User: The target is the DNA repair protein Rad50 from Arcobacteraceae, possibly a single domain of it, and the binder is an antibody Fv.

Target sequence: MITIQMKLKDIIEKIMIPESKTFLNELDEMINNNTSTDDDLEAKKDMEYFLEELQTILKTIDNNQLNDKEAEEIYEKINFMLEMHHNEHLDNEI

Starting Fv: VH: EVQLVQSGPEVKKPGASIKVSCRASGYISPFDGITWVRQAPGQGLEWMGWINLESGETNSAQKFQGRVTMTTDTSTSTAYMEVRSLRSDDTAVYYCARPYKFEYLGPGFDYWGQGTLVTVSS VL: DIVMTQSPLSLPVTLGQPASISCRSSRGLQTPFGINLLNWFQQRPGQSPRRLIHNAYIRDSGVPDRFSGSGSRTDFTLKISRVEAEDVGVYYCMQRYGRTRTFGQGTKVEIK

Where do they meet?

Model: The site is almost entirely helical. It combines hydrophobic target residues, including Met47, Phe50, Ile74, Ile78 and Met81, with charged ones such as Glu42, Asp46, Glu53 and Lys77. The Fv reaches it mainly through CDR-H3 and CDR-L1.

All structures and outcomes here come from computation, and none reflects a measured affinity. Numbering runs sequentially along each chain, without an antibody scheme. Each design is built on and compared with the best so far, called the template.

User: What happens with VH Tyr100 to Asn, VH Glu103 to Asp and VL Ile58 to Tyr?

Model: VH Tyr100 hydrogen-bonds to target Glu70, the VH Glu103 backbone bonds to target Glu53, and VL Ile58 rests against target Lys77. Predicted binding is essentially unchanged, so the template stays. Asn100 lets go of Glu70, Asp103 keeps the backbone bond but puts a like charge near Glu53, and Tyr58 still meets Lys77. New VL contacts elsewhere may offset the costs.

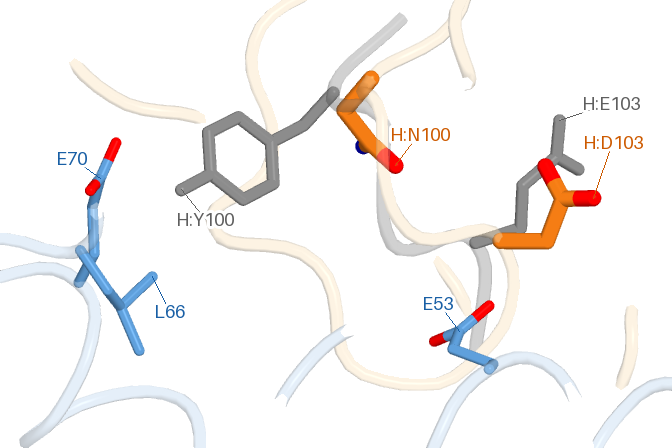
VH Glu103 to Asp and Tyr100 to Asn near target Glu53 and Glu70, with old side chains gray, new ones orange and target residues blue. Each close-up shows one of several predicted models, with close polar atoms joined by dashes; only those that persist from model to model count as bonds in the text.

User: And VH Tyr100 to Thr with VH Lys101 to Ser?

Model: Tyr100 lies against target Glu70, while Lys101 only grazes target Glu53. The calculation disfavors this pair. Neither replacement holds a steady contact, and VL Phe33 loses target Met16. The shorter side chains seem to give up contact without compensation.

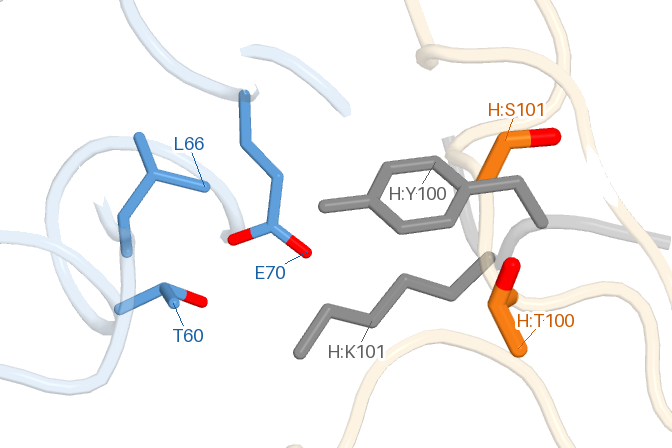
VH Tyr100 to Thr and Lys101 to Ser, with target Thr60, Leu66 and Glu70.

User: What about VH Tyr27 to Ser, VH Gly106 to Lys and VL Arg27 to Lys?

Model: VH Tyr27 brushes target Gln65, the VH Gly106 backbone hydrogen-bonds to target Lys77, and VL Arg27 forms a salt bridge with target Glu42. Predicted binding is sharply reduced. No reliable binding geometry emerges, so new contacts cannot be read. A lysine replacing the glycine could crowd and repel Lys77, though the other mutations may contribute.

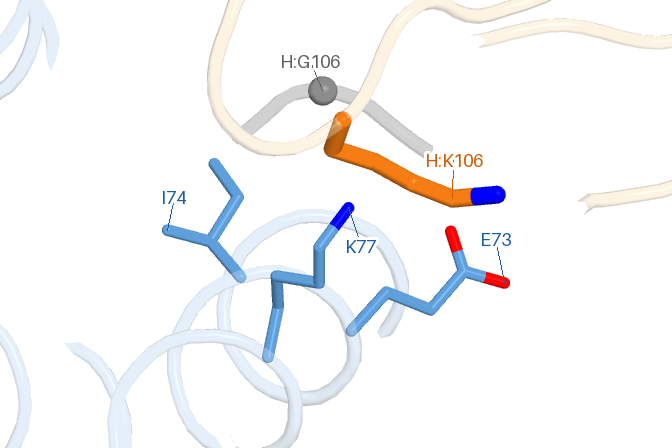
VH Gly106 to Lys, with target Glu73, Ile74 and Lys77.

User: How does VH Tyr100 to His with VH Leu105 to Phe fare?

Model: Tyr100 bonds to target Glu70, and Leu105 sits among target Phe50, Ile57, Ile74 and Ile78. The modelled interface improves, and this design becomes the template. His100 has no steady partner, while Phe105 gives up Ile57 and adds target Lys77 and Met81. The larger ring probably fills this hydrophobic pocket better, although the two mutations are not separated.

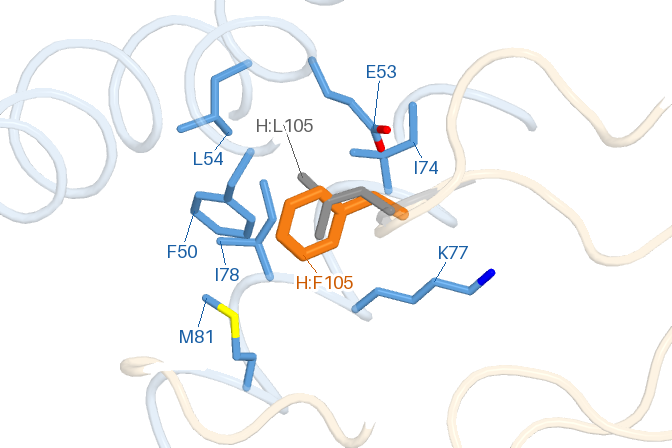
VH Leu105 to Phe among target Phe50, Ile74, Lys77, Ile78 and Met81.

User: What does VH Pro107 to Ser do?

Model: In this template, Pro107 makes only glancing contact with target Glu73 and Lys77. The mutation underperforms in silico. Serine touches the same residues just as lightly, and contacts even appear elsewhere, so they do not explain the result. Proline may help hold CDR-H3 in shape.

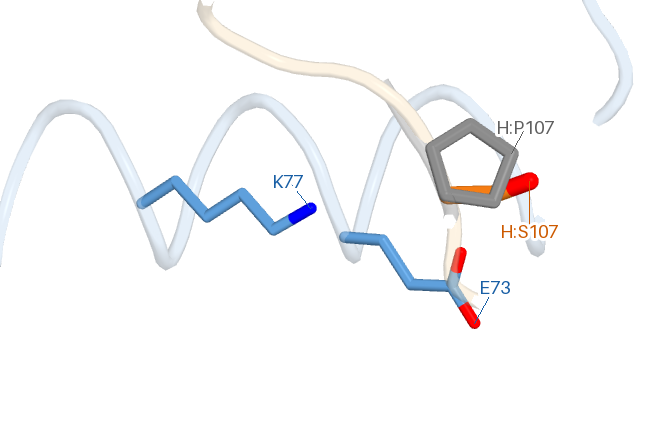
VH Pro107 to Ser beside target Glu73 and Lys77.

User: And VH Phe102 to Tyr with VH Gly106 to Arg?

Model: Phe102 lies across target Glu53, Thr56, Ile57 and Ile74, and the Gly106 backbone bonds to target Lys77. This design is strongly disfavored by the calculation, which cannot place the Fv with confidence. Again a long, positive side chain replaces the glycine beside Lys77, making it the likelier cause.

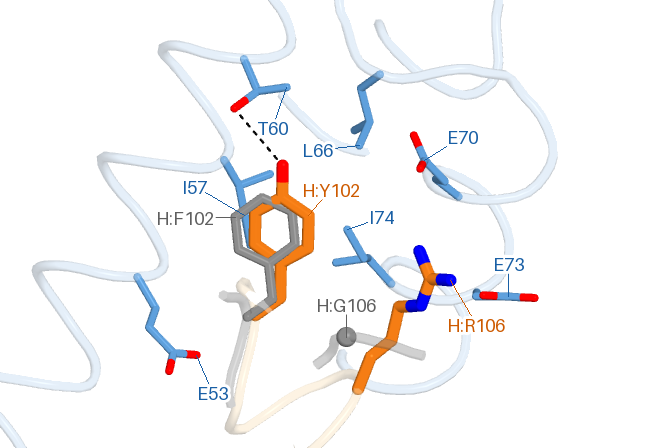
VH Phe102 to Tyr and Gly106 to Arg, with target Glu53, Ile57, Glu73 and Ile74.

User: What about VL Gly98 to Ala?

Model: This CDR-L3 glycine skims target Glu42 and Asp46. Adding a methyl group is predicted to destabilize the complex greatly. Ala98 makes no lasting contact, and VH Phe31 loses target Thr56. Such small changes hardly account for the drop; perhaps the loop needs a backbone shape that glycine adopts more easily.

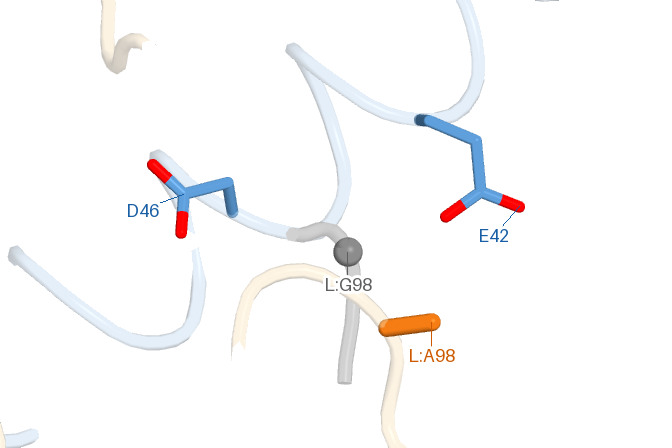
VL Gly98 to Ala near target Glu42 and Asp46.

User: What follows from VH Tyr104 to His and VL Tyr97 to Arg?

Model: VH Tyr104 hydrogen-bonds to both the side chain and backbone of target Asp46 and nestles against target Tyr49, Phe50 and Glu53. VL Tyr97 touches target Glu42. The modelled interface deteriorates markedly. His104 gains a hydrogen bond to Glu53 but loses Asp46, which now pairs with Arg97. VL Arg27 also loses a salt bridge to target Asp39, and VL Arg99 leaves Tyr49. The new charge pair apparently cannot replace the long reach of the Tyr104 hydroxyl, though either mutation could be costly.

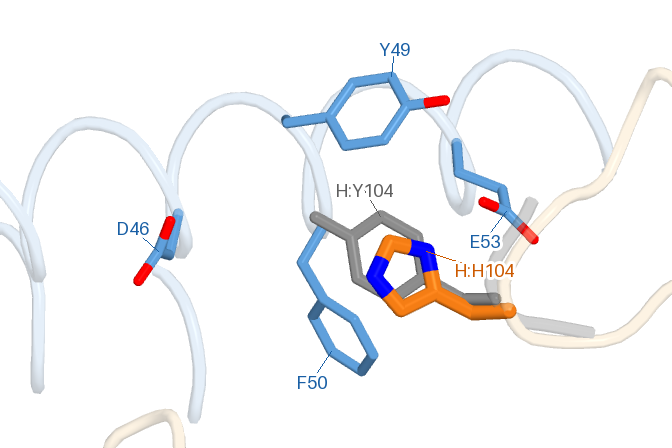
VH Tyr104 to His, with target Asp46, Tyr49, Phe50 and Glu53.

User: How about VH Phe105 to Leu, VL Phe33 to Asn and VL Arg99 to Lys?

Model: VH Phe105 occupies the pocket by target Ile78, VL Phe33 contacts target Glu19, Ser20, Met47, Phe50, Met81 and His85, and VL Arg99 leans on target Tyr49. The combination underperforms badly in silico. Leu105 regains target Ile57 but loses Lys77 and Met81, Asn33 retains only Met47 and Phe50, and Lys99 scarcely reaches Tyr49. Removing two rings from largely hydrophobic surroundings is the probable cost.

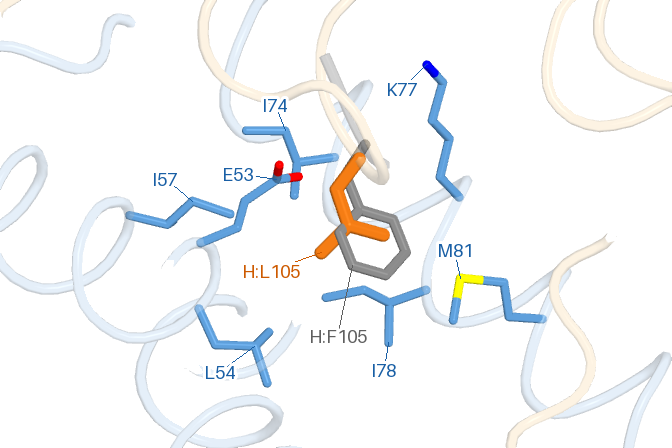
VH Phe105 to Leu among target Ile57, Ile74, Lys77, Ile78 and Met81.

User: And VL Phe33 to Trp?

Model: This CDR-L1 ring spans from target Glu19 and Ser20 to Met81 and His85. Predicted binding is improved, and Trp33 joins the template. It adds target Met16 and Leu82 and hydrogen-bonds to Ser20, while neighboring VL Thr31 and Pro32 pick up target Asp46 and Ala43, respectively. The gain belongs to this one mutation, probably because the indole offers both a broader surface and a hydrogen-bond donor.

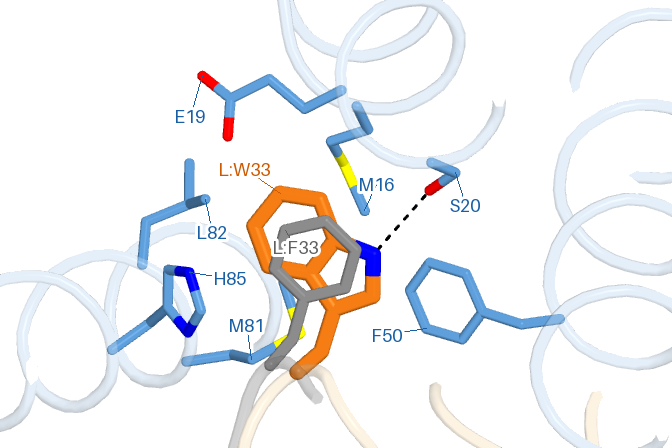
VL Phe33 to Trp, with target Met16, Ser20, Phe50, Leu82 and His85.

User: What happens with VH Phe31 to Tyr and VH Phe105 to Ala?

Model: Phe31, in CDR-H1, lightly touches target Thr60 and Gln65. Phe105 now contacts target Met16, Phe50, Ile74, Lys77, Ile78 and Met81. Together the mutations reduce predicted binding. Tyr31 reaches target Thr56, but Ala105 keeps only its backbone bond to target Glu53. The emptied pocket likely outweighs the added contact at the rim.

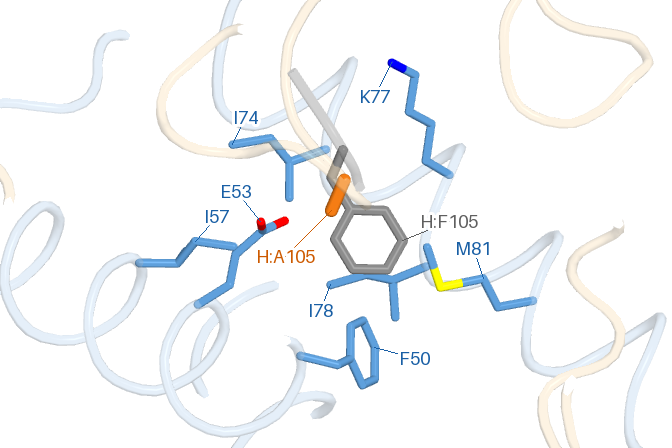
VH Phe105 to Ala among target Phe50, Ile74, Ile78 and Met81.

User: What about VH Gly108 to Ala with VL Tyr97 to Phe?

Model: VH Gly108 grazes target Lys77, and VL Tyr97 rests on target Glu42. The pair is disfavored by the calculation. Ala108 remains marginal and Phe97 adds target Ala43, but VL Thr31 and Pro32 lose their contacts with target Asp46 and Ala43. A shift in CDR-L1 may be responsible, with neither mutation singled out.

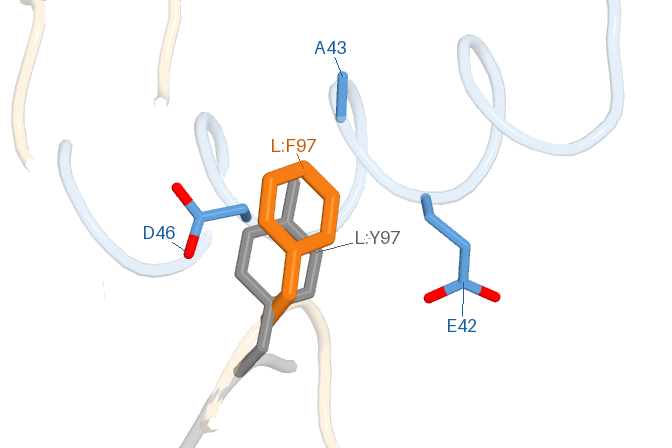
VL Tyr97 to Phe beside target Glu42, Ala43 and Asp46.

User: And VH Phe31 to Leu alone?

Model: Phe31 sits just within reach of target Thr60 and Gln65. The modelled interface is about as good as before, and the template is kept. Leu31 finds no steady partner, VH Lys101 gains target Thr56, and VH Phe105 loses target Met16. This peripheral ring appears dispensable.

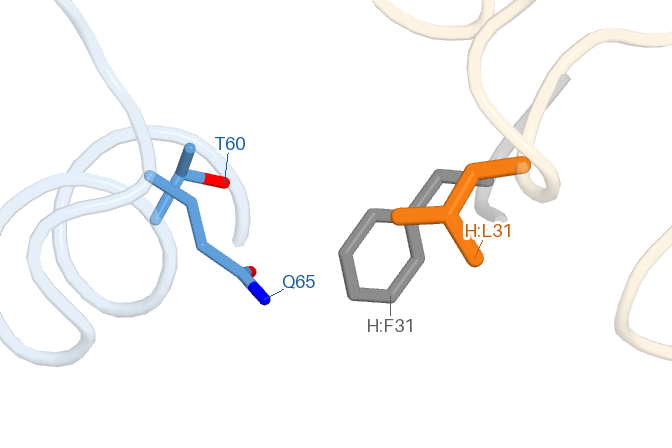
VH Phe31 to Leu near target Thr60 and Gln65.

User: How do VH Phe31 to Trp, VH Phe102 to Tyr and VL Thr31 to His fare?

Model: VH Phe31 brushes target Thr60 and Gln65, VH Phe102 covers target Glu53, Thr56, Ile57 and Ile74, and VL Thr31 meets target Asp46. The set is predicted to destabilize the complex. VH Trp31 has no stable contact, Tyr102 adds a hydrogen bond to Thr60, and VL His31 moves to target Met47 and Phe50. Meanwhile VH Phe105 shifts off target Lys77 and VL Pro32 off target Ala43. The extra bulk may disturb existing packing more than the new bond repays.

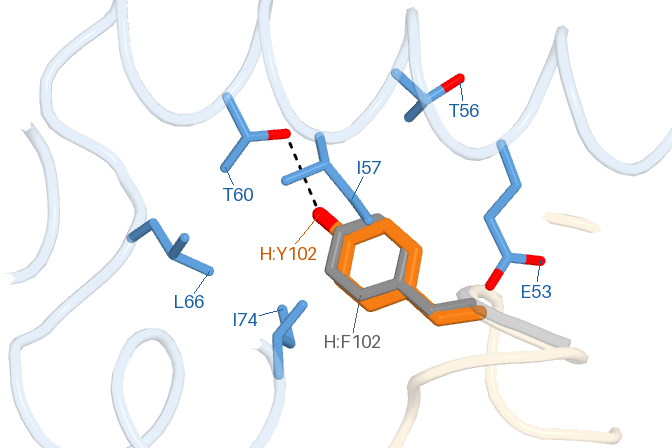
VH Phe102 to Tyr, with target Glu53, Thr56, Ile57, Thr60 and Ile74.

User: What does VL Gly98 to Ala do on the current template?

Model: Here Gly98 only skims target Tyr49. Predicted binding is reduced, though less steeply than on the earlier template. Ala98 again lacks a steady contact. VL Arg99 loses its salt bridge to target Glu52 while gaining a hydrogen bond to Tyr49, and VH Tyr104 packs less against target Asp46. Both results suggest a structural role for this glycine.

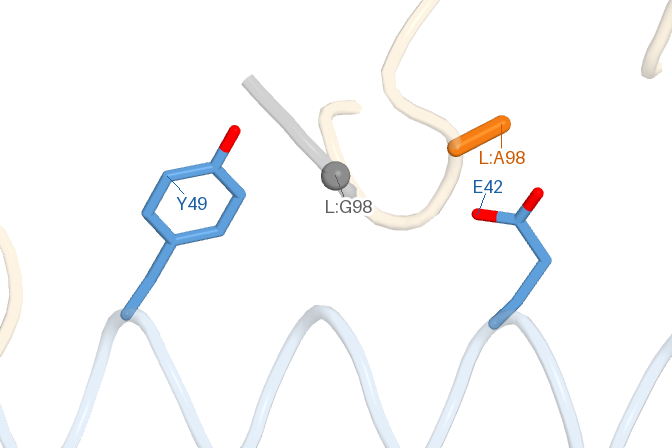
VL Gly98 to Ala near target Glu42 and Tyr49.

User: And VH Phe31 to Asn with VH Phe105 to Lys?

Model: Phe31 is at the rim near target Thr60, and Phe105 is surrounded by target residues including Phe50, Ile74, Ile78 and Met81. This design underperforms severely in silico and yields no trustworthy arrangement of the complex. Putting a charge into that hydrophobic pocket, next to target Lys77, is the most plausible reason.

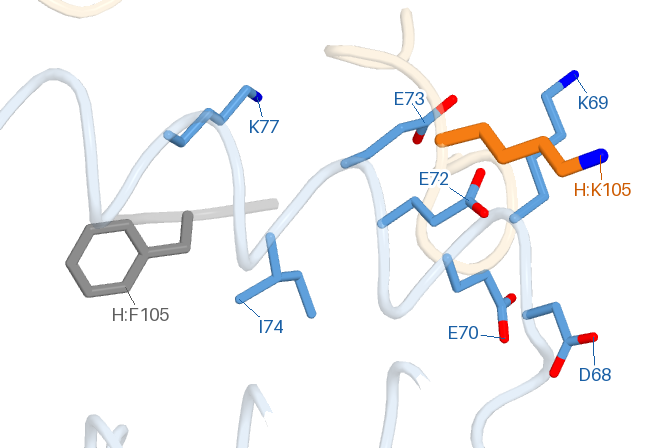
VH Phe105 to Lys overlaid on the earlier design's pose, with target Glu70, Glu73, Ile74 and Lys77.

User: What about VH Phe31 to Leu, VL Tyr57 to Met and VL Ile58 to Leu?

Model: VH Phe31 grazes target Thr60 and Gln65, and neither CDR-L2 residue holds a steady contact in this template. The calculation favors the design, and all three mutations are carried forward. Leu31 settles against Thr60, Met57 reaches target Phe80, and Leu58 contacts target Lys77 and Phe80. Since Leu31 alone is neutral, the gain probably involves the new hydrophobic cover over Phe80, though the mutations may cooperate.

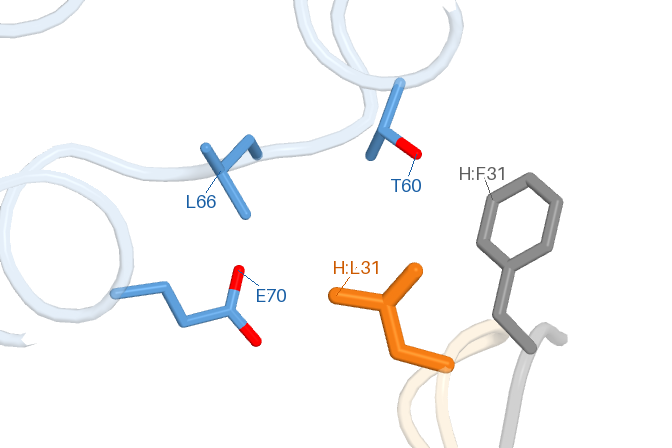
VH Phe31 to Leu near target Thr60, Leu66 and Glu70, with the earlier binder overlaid on this design's pose.

User: What happens with VH Gly108 to Gln, VL Ile35 to Leu and VL Thr100 to Pro?

Model: VH Gly108 lightly touches target Glu73 and Lys77, VL Ile35 lies against target Met81, and VL Thr100 has no steady partner. The modelled interface deteriorates greatly. Leu35 keeps Met81, while Gln108 and Pro100 make no lasting contact. VL Leu58 loses target Phe80, and VL Arg99 loses its salt bridge to target Glu52. Removing a glycine and introducing a proline may distort CDR-H3 and CDR-L3.

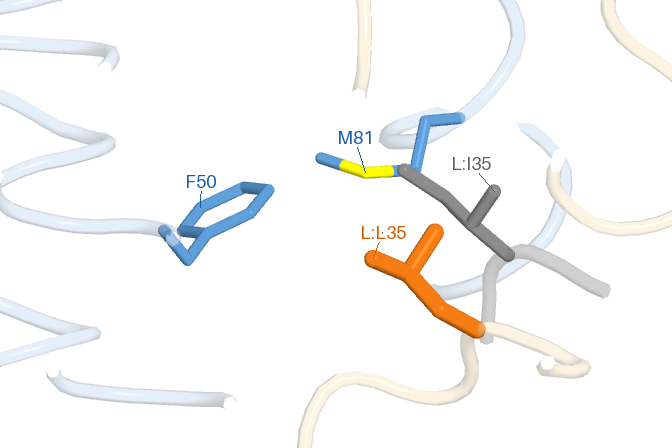
VL Ile35 to Leu beside target Phe50 and Met81.

User: Which design is best overall?

Model: It is the one carrying VH Phe31 to Leu, Tyr100 to His and Leu105 to Phe, with VL Phe33 to Trp, Tyr57 to Met and Ile58 to Leu. It far outperforms the starting Fv in silico, and its interface is predicted with confidence.

Its sequence: VH: EVQLVQSGPEVKKPGASIKVSCRASGYISPLDGITWVRQAPGQGLEWMGWINLESGETNSAQKFQGRVTMTTDTSTSTAYMEVRSLRSDDTAVYYCARPHKFEYFGPGFDYWGQGTLVTVSS VL: DIVMTQSPLSLPVTLGQPASISCRSSRGLQTPWGINLLNWFQQRPGQSPRRLIHNAMLRDSGVPDRFSGSGSRTDFTLKISRVEAEDVGVYYCMQRYGRTRTFGQGTKVEIK

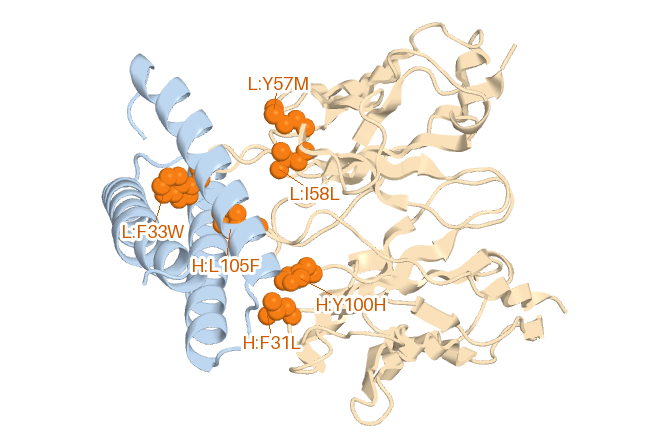
The whole final complex, with the target pale blue, the binder pale orange and side chains that differ from the start as orange spheres.

User: So what does this target want from a binder?

Model: The predictions favor large aromatic side chains around target Phe50 and Met81: Phe at VH 105 and Trp at VL 33, which also bonds to target Ser20. They favor keeping VH Tyr104 to reach target Asp46 and VH Phe102 to cover target Ile57 and Ile74, along with the CDR-H3 backbone bonds to target Glu53 and Lys77. At the edge, the preferred design lays aliphatic side chains at VL 57 and 58 over target Phe80 and pairs VL Arg99 with target Glu52.

The calculation disfavors VL Gly98 to Ala and VH Pro107 to Ser, even though both positions hardly meet the target, which suggests that loop shape matters. Designs with a small or charged residue at VH 105, a small polar one at VL 33, or a replacement for VH Gly106 or Gly108 also have reduced predicted binding, although that evidence comes from combined mutations. Overall, the predictions favor filling the hydrophobic surface while leaving these loop glycines and the proline in place.